Engineer: The target is an Sm domain-containing protein from the TACK group of archaea. Its sequence is: MQKGQQSPLSYLKAAYGGEIVVRLKNGIEIAGRLRSFDDMMNLVLDSAKERDPHSKEVKRNVGTLFIRGNNVLFITVEE

The binder is an antibody Fv, numbered sequentially along each chain, and starts as: VH: QVQLVQSGAEVKKPGASVKVSCKAFGYTFTSAYIHWVRQAPGQGLEWVGWIGRSDGVTNYAQKFQGRVTMTRDTSISTAYMELSRLRSDDTAVYYCARSEFGKNPFDIWGQGTMVTVSS VL: DIQMTQSPSSVSASVGDRVTIACRASESIIDYLNWYQQRPGKAPQLLIYAASNLQSGVPSRFSGSGSGTDFTLTINSLQPEDFATYYCQQKLFSPHTFGGGTKLEIK

Folding the sequences together gives this model.
């Protein structure tokens, strides 16, 4: 099976409705459930939490959060 | 009242360029994307591309890459689509439409601009 | 690119009939599916977004359903003003492709 053709957006499609971690360009890390996205990488997260990137300690609960695509540095899916 | 108003009909010869304008009223222009969609006579709808909200980033359908340029002037709330090296099969009504982010649809459409390409 | 296949390409029906129009995506688009109505000589108008949500001002005789790859638009109790061409559109990935359209004609 070939994985080299998946785009970042195909990754988001696979993660729809599940938990993702978003690193913003300003260094903030947000974890939450992916409620929606678009092909401009705009995201809506439910039950979003700001957390420390190293310790993963929750700094605060954010709730429902809209993230502009141009503020996203990278996205990861945690198991 | 939210609306998009487009420039008037154009008649062009093959090889020329056309630039269609789309002026927004009744909403904050930079809060939404502007998409361009065309429709050849008697045919269906074909997505051409979009121009971004505040940053002006563009994304074009592959078949138009290299021939289409989308720009905007946020000071007058106006988007533009320029199509170059026109061919007879570019004859169509060109619509602009807005969408917000995510699942948000094309909720407001311009009235359309007929572009006719003929010898 | 995601291809959107609409069927039928045209349909003739009587006022009061129930009409169902199908739209199939070449891959899953989740629920990122919109329906538009286009009357002759007019710009398209939004009917349904995100597969099943009625746009404000759209009569309740219109409904949408489906997710993944298979979607339907249903018009219950067809009215004379429903004479139009109907398009589905996916908005998950660019290019935001449309179905080929379904022309609804009244007998």
């Amino acid at each position: 099976m070939q994985k080299g053709q998946q785009s970042p957006l195909s990754y988001l499609k696979a993660a729809y409705g599940g938990e993702i971690v978003v690193r913003l360009k300003n260094g903030i890390e947000i974890a939450g459930r992916l409620r929606s996205f678009d092909d401009m990488m705009n995201l809506v997260l439910d039950s979003a939490k700001e957390r420390d990137p190293h310790s993963k300690e929750v700094k605060r609960n954010v709730g429902t959060l809209f993230i502009r695509g141009n503020n996203v540095l990278f996205i990861t899916v945690e198991e | 009242q939210v609306q998009l108003v487009q420039s008037g009909a154009e008649v062009k010869k093959p090889g020329a360029s056309v630039k269609v304008s789309c002026k927004a009223f009744g909403y904050t222009f930079t809060s939404a994307y502007i998409h361009w969609v065309r429709q050849a006579p008697g045919q269906g709808l074909e997505w051409v591309g979009w121009i971004g909200r505040s940053d002006g980033v563009t994304n074009y359908a592959q078949k138009f890459q290299g021939r289409v340029t989308m720009t905007r002037d946020t000071s007058i709330s106006t988007a533009y689509m320029e199509l170059s090296r026109l061919r007879s099969d570019d004859t169509a009504v060109y619509y602009c439409a807005r969408s917000e982010f995510g699942k948000n649809p094309f909720d407001i459409w311009g009235q359309g601009t007929m572009v006719t390409v003929s010898s | 690119d995601i291809q959107m296949t609409q069927s039928p390409s045209s349909v003739s029906a009587s006022v009061g009939d129930r009409v169902t129009i199908a739209c199939r995506a070449s891959e899953s688009i989740i629920d990122y599916l919109n329906w538009y109505q286009q009357r002759p000589g007019k710009a398209p108008q939004l009917l349904i977004y995100a597969a099943s949500n009625l746009q404000s001002g759209v009569p309740s005789r219109f409904s949408g359903s489906g997710s993944g790859t298979d979607f339907t638009l249903t018009i219950n109790s067809l009215q004379p003003e429903d004479f139009a061409t109907y398009y589905c559109q996916q908005k998950l990935f660019s290019p935001h492709t449309f179905g080929g359209g379904t022309k609804l004609e009244i007998k």

Where does it sit?

Analyst: The target's site takes in helix residues L9 and K13, strand residues F37, D38, N42 and F66, and loop residues Y16, D39, M40 and R68. All structures and binding changes here are predictions, not measurements.

Engineer: Take the start as the working design. Is light-chain L92Q better, worse or a tie?

Analyst: Worse, by prediction. In CDR-L3, L92 rests against target K13 and F37. The mutant has no reliable pose, but a polar amide probably suits that aromatic ring and lysine stem less well than leucine does.

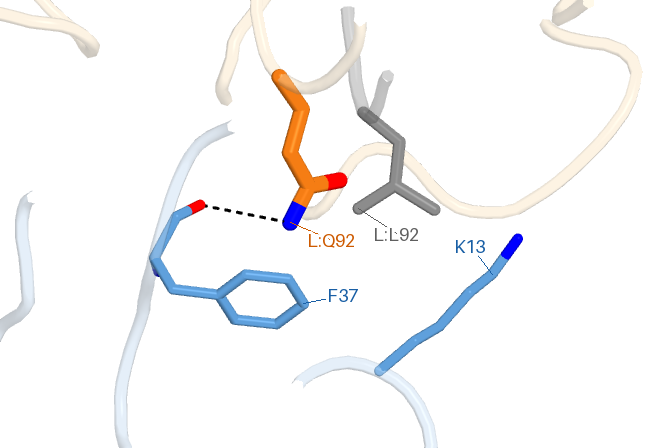
Light-chain L92Q beside target K13 and F37, with the old side chain gray, the new one orange and target residues blue. The close-ups each come from a single predicted structure, whose polar contacts are dashed; the text counts only contacts that most of the models share.

Engineer: Does heavy-chain R53H + light-chain E27Y give better affinity than the working design?

Analyst: No, poorer predicted affinity. Heavy-chain R53 in CDR-H2 lies near the similarly charged target R68, while light-chain E27 in CDR-L1 forms a salt bridge with target K13. The new contacts are uncertain. Losing the bridge may outweigh any relief from repulsion, though neither mutation is isolated.

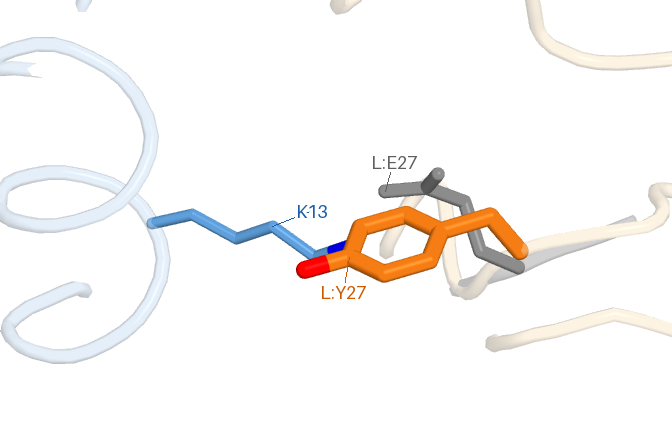
Light-chain E27Y near target K13, with the mutant laid onto the earlier pose.

Engineer: With light-chain F93L+S94T, would the binder hold on more firmly?

Analyst: No, less firmly in the model. In CDR-L3, F93 lies against target L9 and K13, and S94 hydrogen-bonds to target D39 through both backbone and side chain. The mutant cannot be placed with confidence. Leucine may cover less of the helix, or threonine's extra methyl may fit poorly.

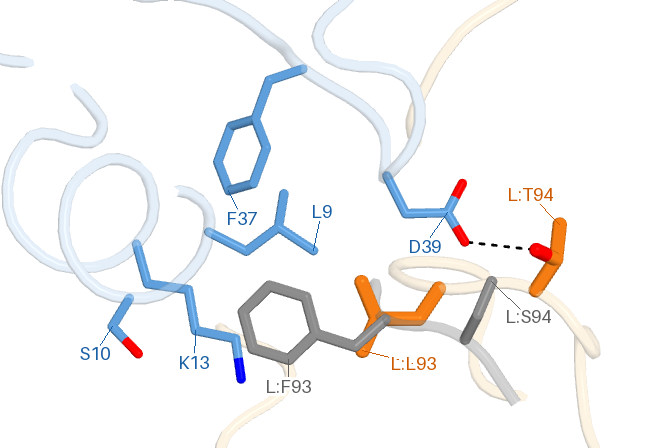
Light-chain F93L+S94T with target L9, S10, K13, F37 and D39.

Engineer: How would you tag light-chain L92D?

Analyst: Predicted worse, so the start remains the working design. No dependable pose emerges, but aspartate evidently cannot replace leucine against target K13 and F37, despite the nearby positive charge. Together with glutamine, it suggests that this position needs nonpolar contact.

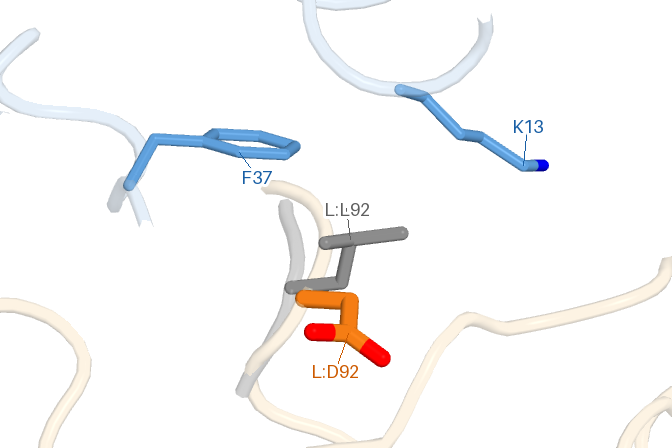
Light-chain L92D laid onto the earlier pose, beside target K13 and F37.

Engineer: Does heavy-chain G52N improve affinity?

Analyst: Yes, predicted affinity is better, and this becomes the working design. The CDR-H2 glycine has no steady contact, and asparagine only grazes target M40. Nearby, heavy-chain Y33 gains packing and a hydrogen bond with target D38, and heavy-chain W50 gains a bond to target D39. Heavy-chain R53 no longer sits close to target R68, though light-chain Y32 loses its packing against target F37. The benefit may come indirectly, from resettling neighbouring residues.

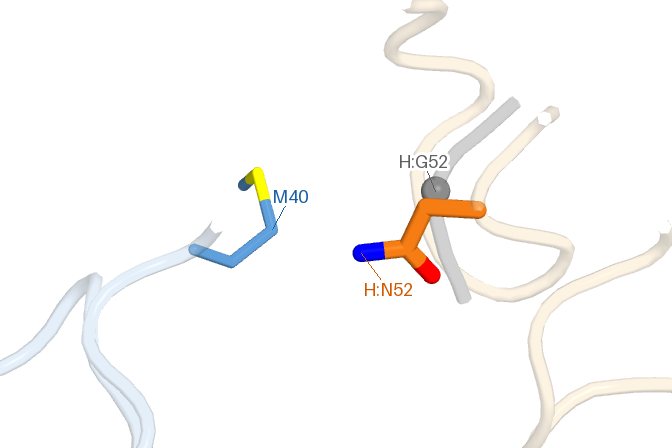
Heavy-chain G52N beside target M40.

Engineer: Would adding light-chain Y32F tighten the hold?

Analyst: No, the modelled hold is far weaker. This CDR-L1 tyrosine leans on target Y16 and hydrogen-bonds to the backbone of target F37. Phenylalanine keeps the ring without the hydroxyl, which points to that bond as important, although the mutant's pose is unresolved.

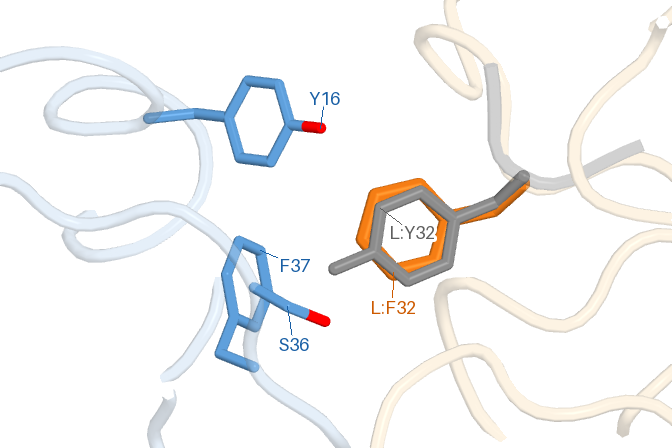
Light-chain Y32F with target Y16, S36 and F37.

Engineer: Is light-chain I30E better, worse or a tie?

Analyst: Far worse, as computed. I30 in CDR-L1 nestles against target K13 and Y16. Glutamate's contacts are unknown, but partly burying a charge in place of a hydrocarbon is probably costly.

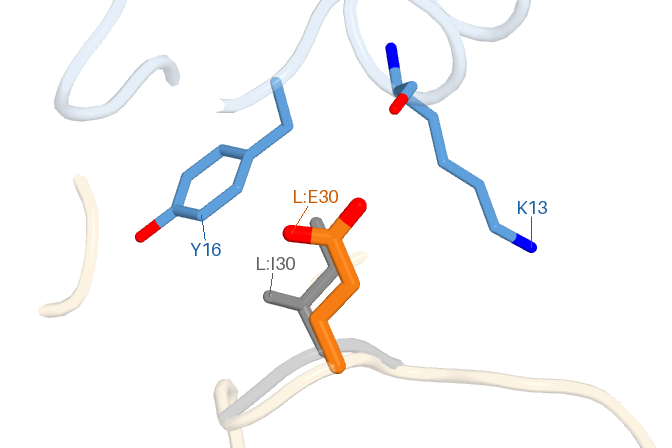
Light-chain I30E laid onto the earlier pose, near target K13 and Y16.

Engineer: Does light-chain S94Y give better affinity?

Analyst: No, far poorer predicted affinity. Serine makes its hydrogen bonds to target D39, whereas the tyrosine mutant has no trustworthy placement. A large ring may not fit so close to that loop.

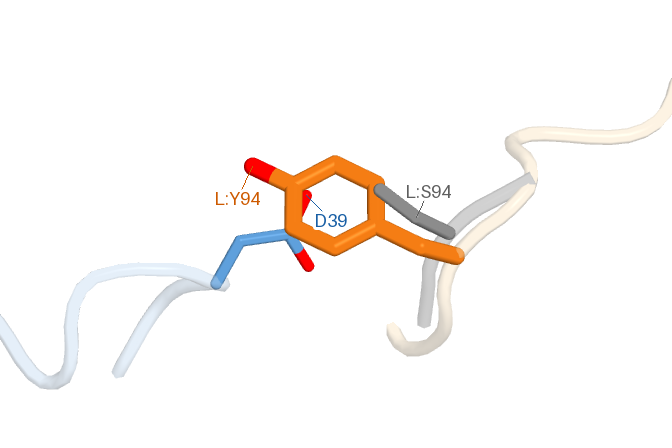
Light-chain S94Y laid onto the earlier pose, next to target D39.

Engineer: With light-chain S94P, would it hold more firmly?

Analyst: Yes, it is expected to, and the mutation joins heavy-chain G52N in the working design. Proline gives up serine's hydrogen bonds and packs against target D39 instead, while heavy-chain Y33 gains a bond to the backbone of target M40. The compact ring may steady CDR-L3 in a useful shape, making serine's bonds dispensable.

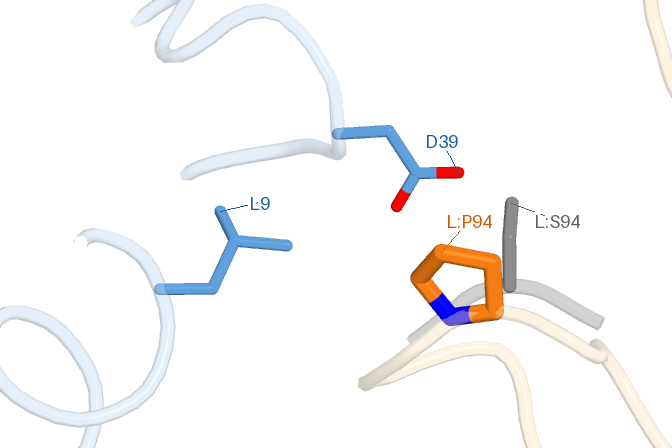
Light-chain S94P with target L9 and D39.

Engineer: What tag does heavy-chain G102A get?

Analyst: Far worse, by prediction. This CDR-H3 glycine hydrogen-bonds through its backbone to target D38. The alanine mutant has no clear pose. Even a methyl might crowd the contact or disfavor a backbone shape that glycine allows.

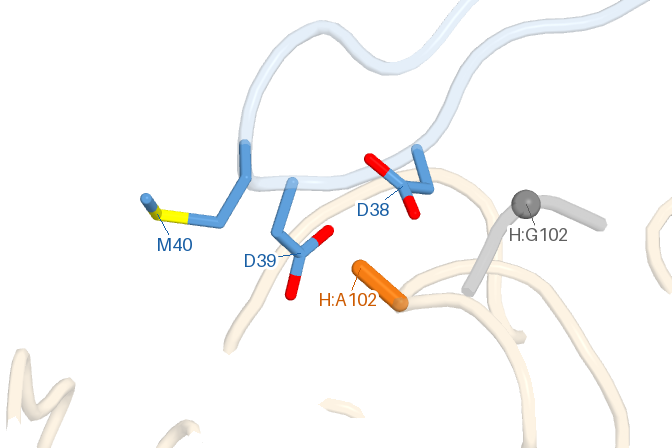
Heavy-chain G102A laid onto the earlier pose, with target D38, D39 and M40.

Engineer: Is affinity better with light-chain H96D?

Analyst: No, computed affinity is much poorer. H96 in CDR-L3 hydrogen-bonds to target D39. The new arrangement is uncertain, but aspartate would probably set one negative charge against another.

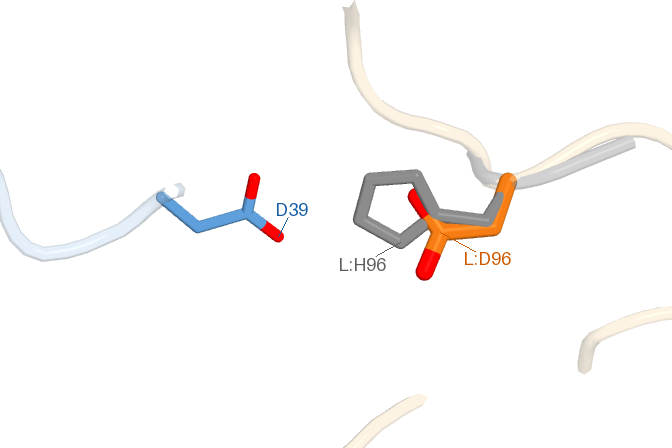
Light-chain H96D laid onto the earlier pose, beside target D39.

Engineer: Would heavy-chain Y33F + light-chain S28D grip more firmly?

Analyst: No, far less firmly in the model. In CDR-H1, phenylalanine still packs against target D38 and M40 but loses tyrosine's hydrogen bonds to both. Heavy-chain F101 also loses contact with target R68. Light-chain D28 keeps serine's backbone bond to target K13 and adds packing there. The missing hydroxyl is a plausible cause, but the pair does not separate the two effects.

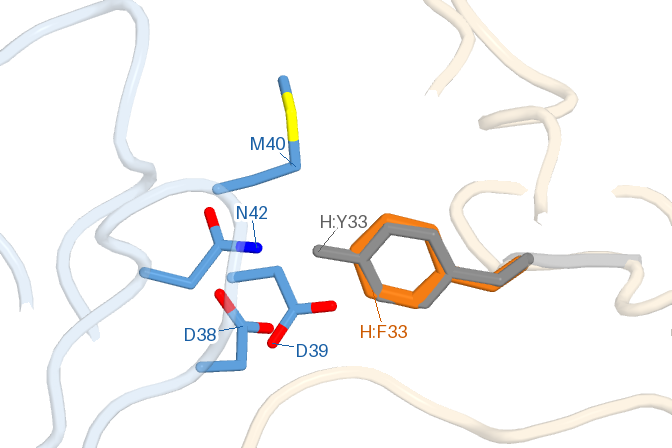
Heavy-chain Y33F with target D38, D39, M40 and N42.

Engineer: Is heavy-chain R53P+S54D better, worse or a tie?

Analyst: Predicted better, and both mutations enter the working design. In CDR-H2, S54 only brushes target R68, whereas D54 forms a salt bridge with it. Position 53 has no steady contact before or after. Heavy-chain N52 now packs against target M40, while heavy-chain F101 leaves target N42. Charge pairing may help and proline may shape the loop, but neither can be credited alone.

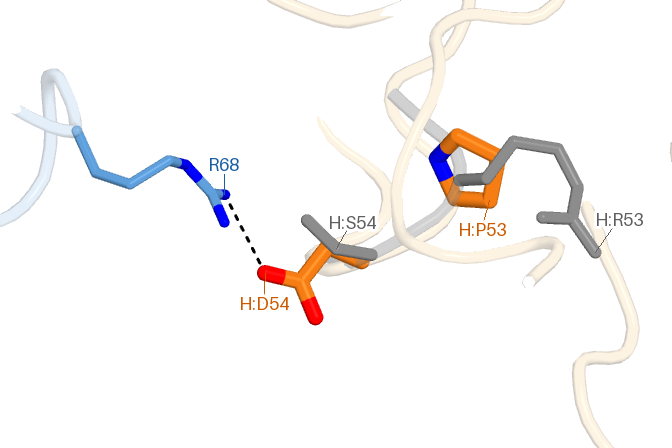
Heavy-chain R53P+S54D near target R68.

Engineer: Does light-chain I30L+P94D raise affinity?

Analyst: No, predicted affinity falls sharply. The binder adopts a different pose: light-chain residue 30 moves from target Y16 to target L24, N26 and N71, and light-chain residue 94 loses target D39 without finding a steady partner. Repulsion between the aspartates could contribute, as could leucine's different branching.

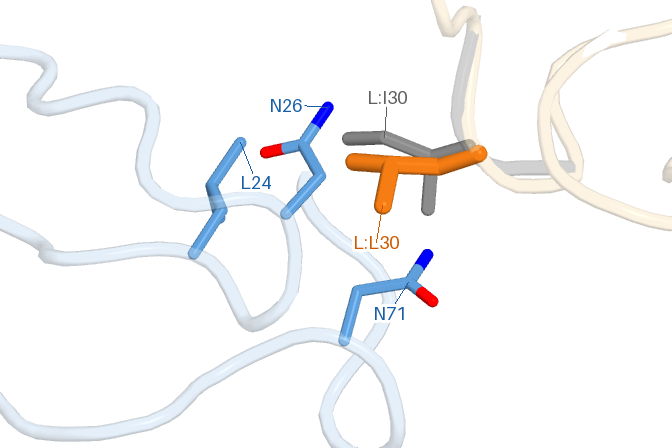
Light-chain I30L with target L24, N26 and N71, the old binder laid onto the new pose.

Engineer: Would heavy-chain Y33F + light-chain L92S hold more firmly?

Analyst: No, the expected hold is far weaker. Heavy-chain Y33 now hydrogen-bonds to target D38, N42 and the M40 backbone, while light-chain L92 covers target K13 and F37. The mutant has no reliable pose. It removes both a bonding hydroxyl and a nonpolar side chain, and either loss could matter.

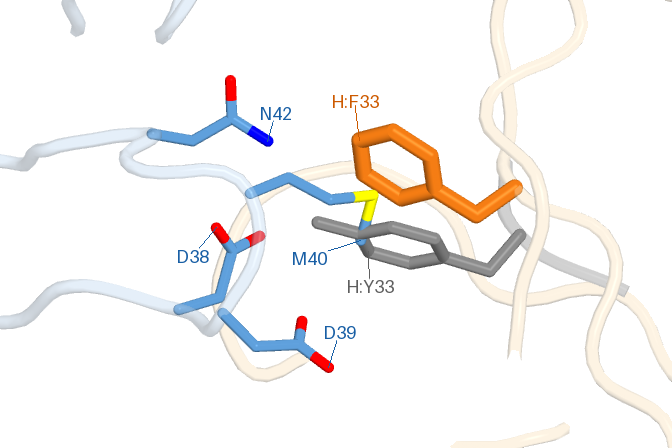
Heavy-chain Y33F among target D38, D39, M40 and N42.

Engineer: How would you tag heavy-chain G102Y?

Analyst: Far worse, as modelled. Tyrosine keeps the backbone bond to target D38 and adds packing against target N42, L43, V44 and F66, so the contacts do not explain the result. Since alanine also fares badly, the loop may need glycine's backbone freedom.

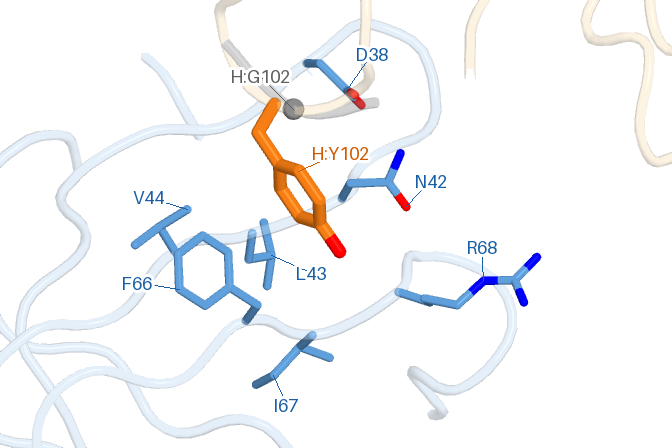
Heavy-chain G102Y with target D38, N42, L43, V44 and F66.

Engineer: Does light-chain Y32S give better affinity?

Analyst: No, far poorer predicted affinity. Tyrosine's packing against target Y16 and its bond to the target F37 backbone disappear. In a different pose, serine bonds to target N71 instead. With the phenylalanine result, this suggests that the position needs a hydroxyl held at the reach of a ring.

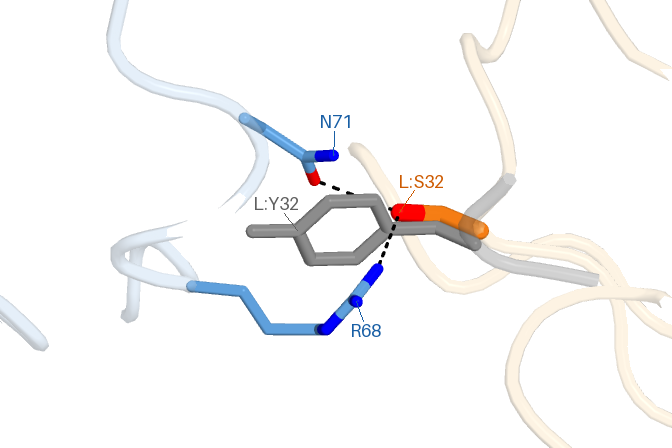
Light-chain Y32S with target R68 and N71, the old binder laid onto the new pose.

Engineer: Which design ranks best overall?

Analyst: The one with heavy-chain G52N+R53P+S54D and light-chain S94P. It is predicted to bind far better than the start, and its interface is modelled with confidence. Its sequence is: VH: QVQLVQSGAEVKKPGASVKVSCKAFGYTFTSAYIHWVRQAPGQGLEWVGWINPDDGVTNYAQKFQGRVTMTRDTSISTAYMELSRLRSDDTAVYYCARSEFGKNPFDIWGQGTMVTVSS VL: DIQMTQSPSSVSASVGDRVTIACRASESIIDYLNWYQQRPGKAPQLLIYAASNLQSGVPSRFSGSGSGTDFTLTINSLQPEDFATYYCQQKLFPPHTFGGGTKLEIK

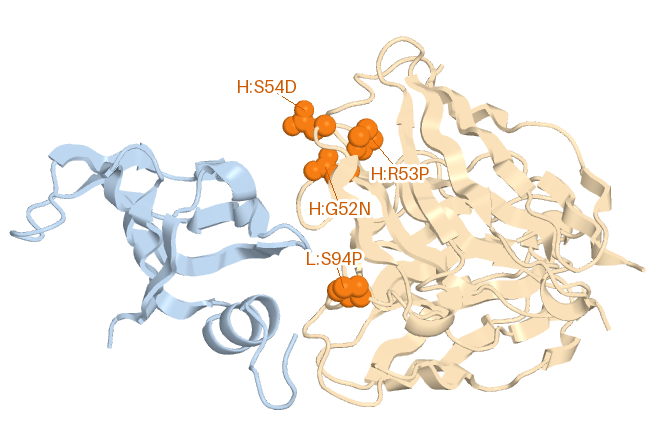
The whole final complex, with the target pale blue, the binder pale orange and side chains that differ from the start as orange spheres.

Engineer: What does this target want from a binder?

Analyst: The predictions favor nonpolar cover over target L9, K13, Y16 and F37, supplied by light-chain I30, L92 and F93, with light-chain Y32 reaching its hydroxyl to the target backbone. Around target D38 to N42, they favor hydrogen bonds from heavy-chain Y33 and W50 and light-chain H96, supported by heavy-chain N52, a glycine at heavy-chain 102 and a compact proline at light-chain 94. The best design also pairs light-chain E27 with target K13 and heavy-chain D54 with target R68.

They argue against polar replacements in the nonpolar patch, acids facing target D39, removing the tyrosine hydroxyls, a bulky ring at light-chain 94, and adding a side chain at heavy-chain 102.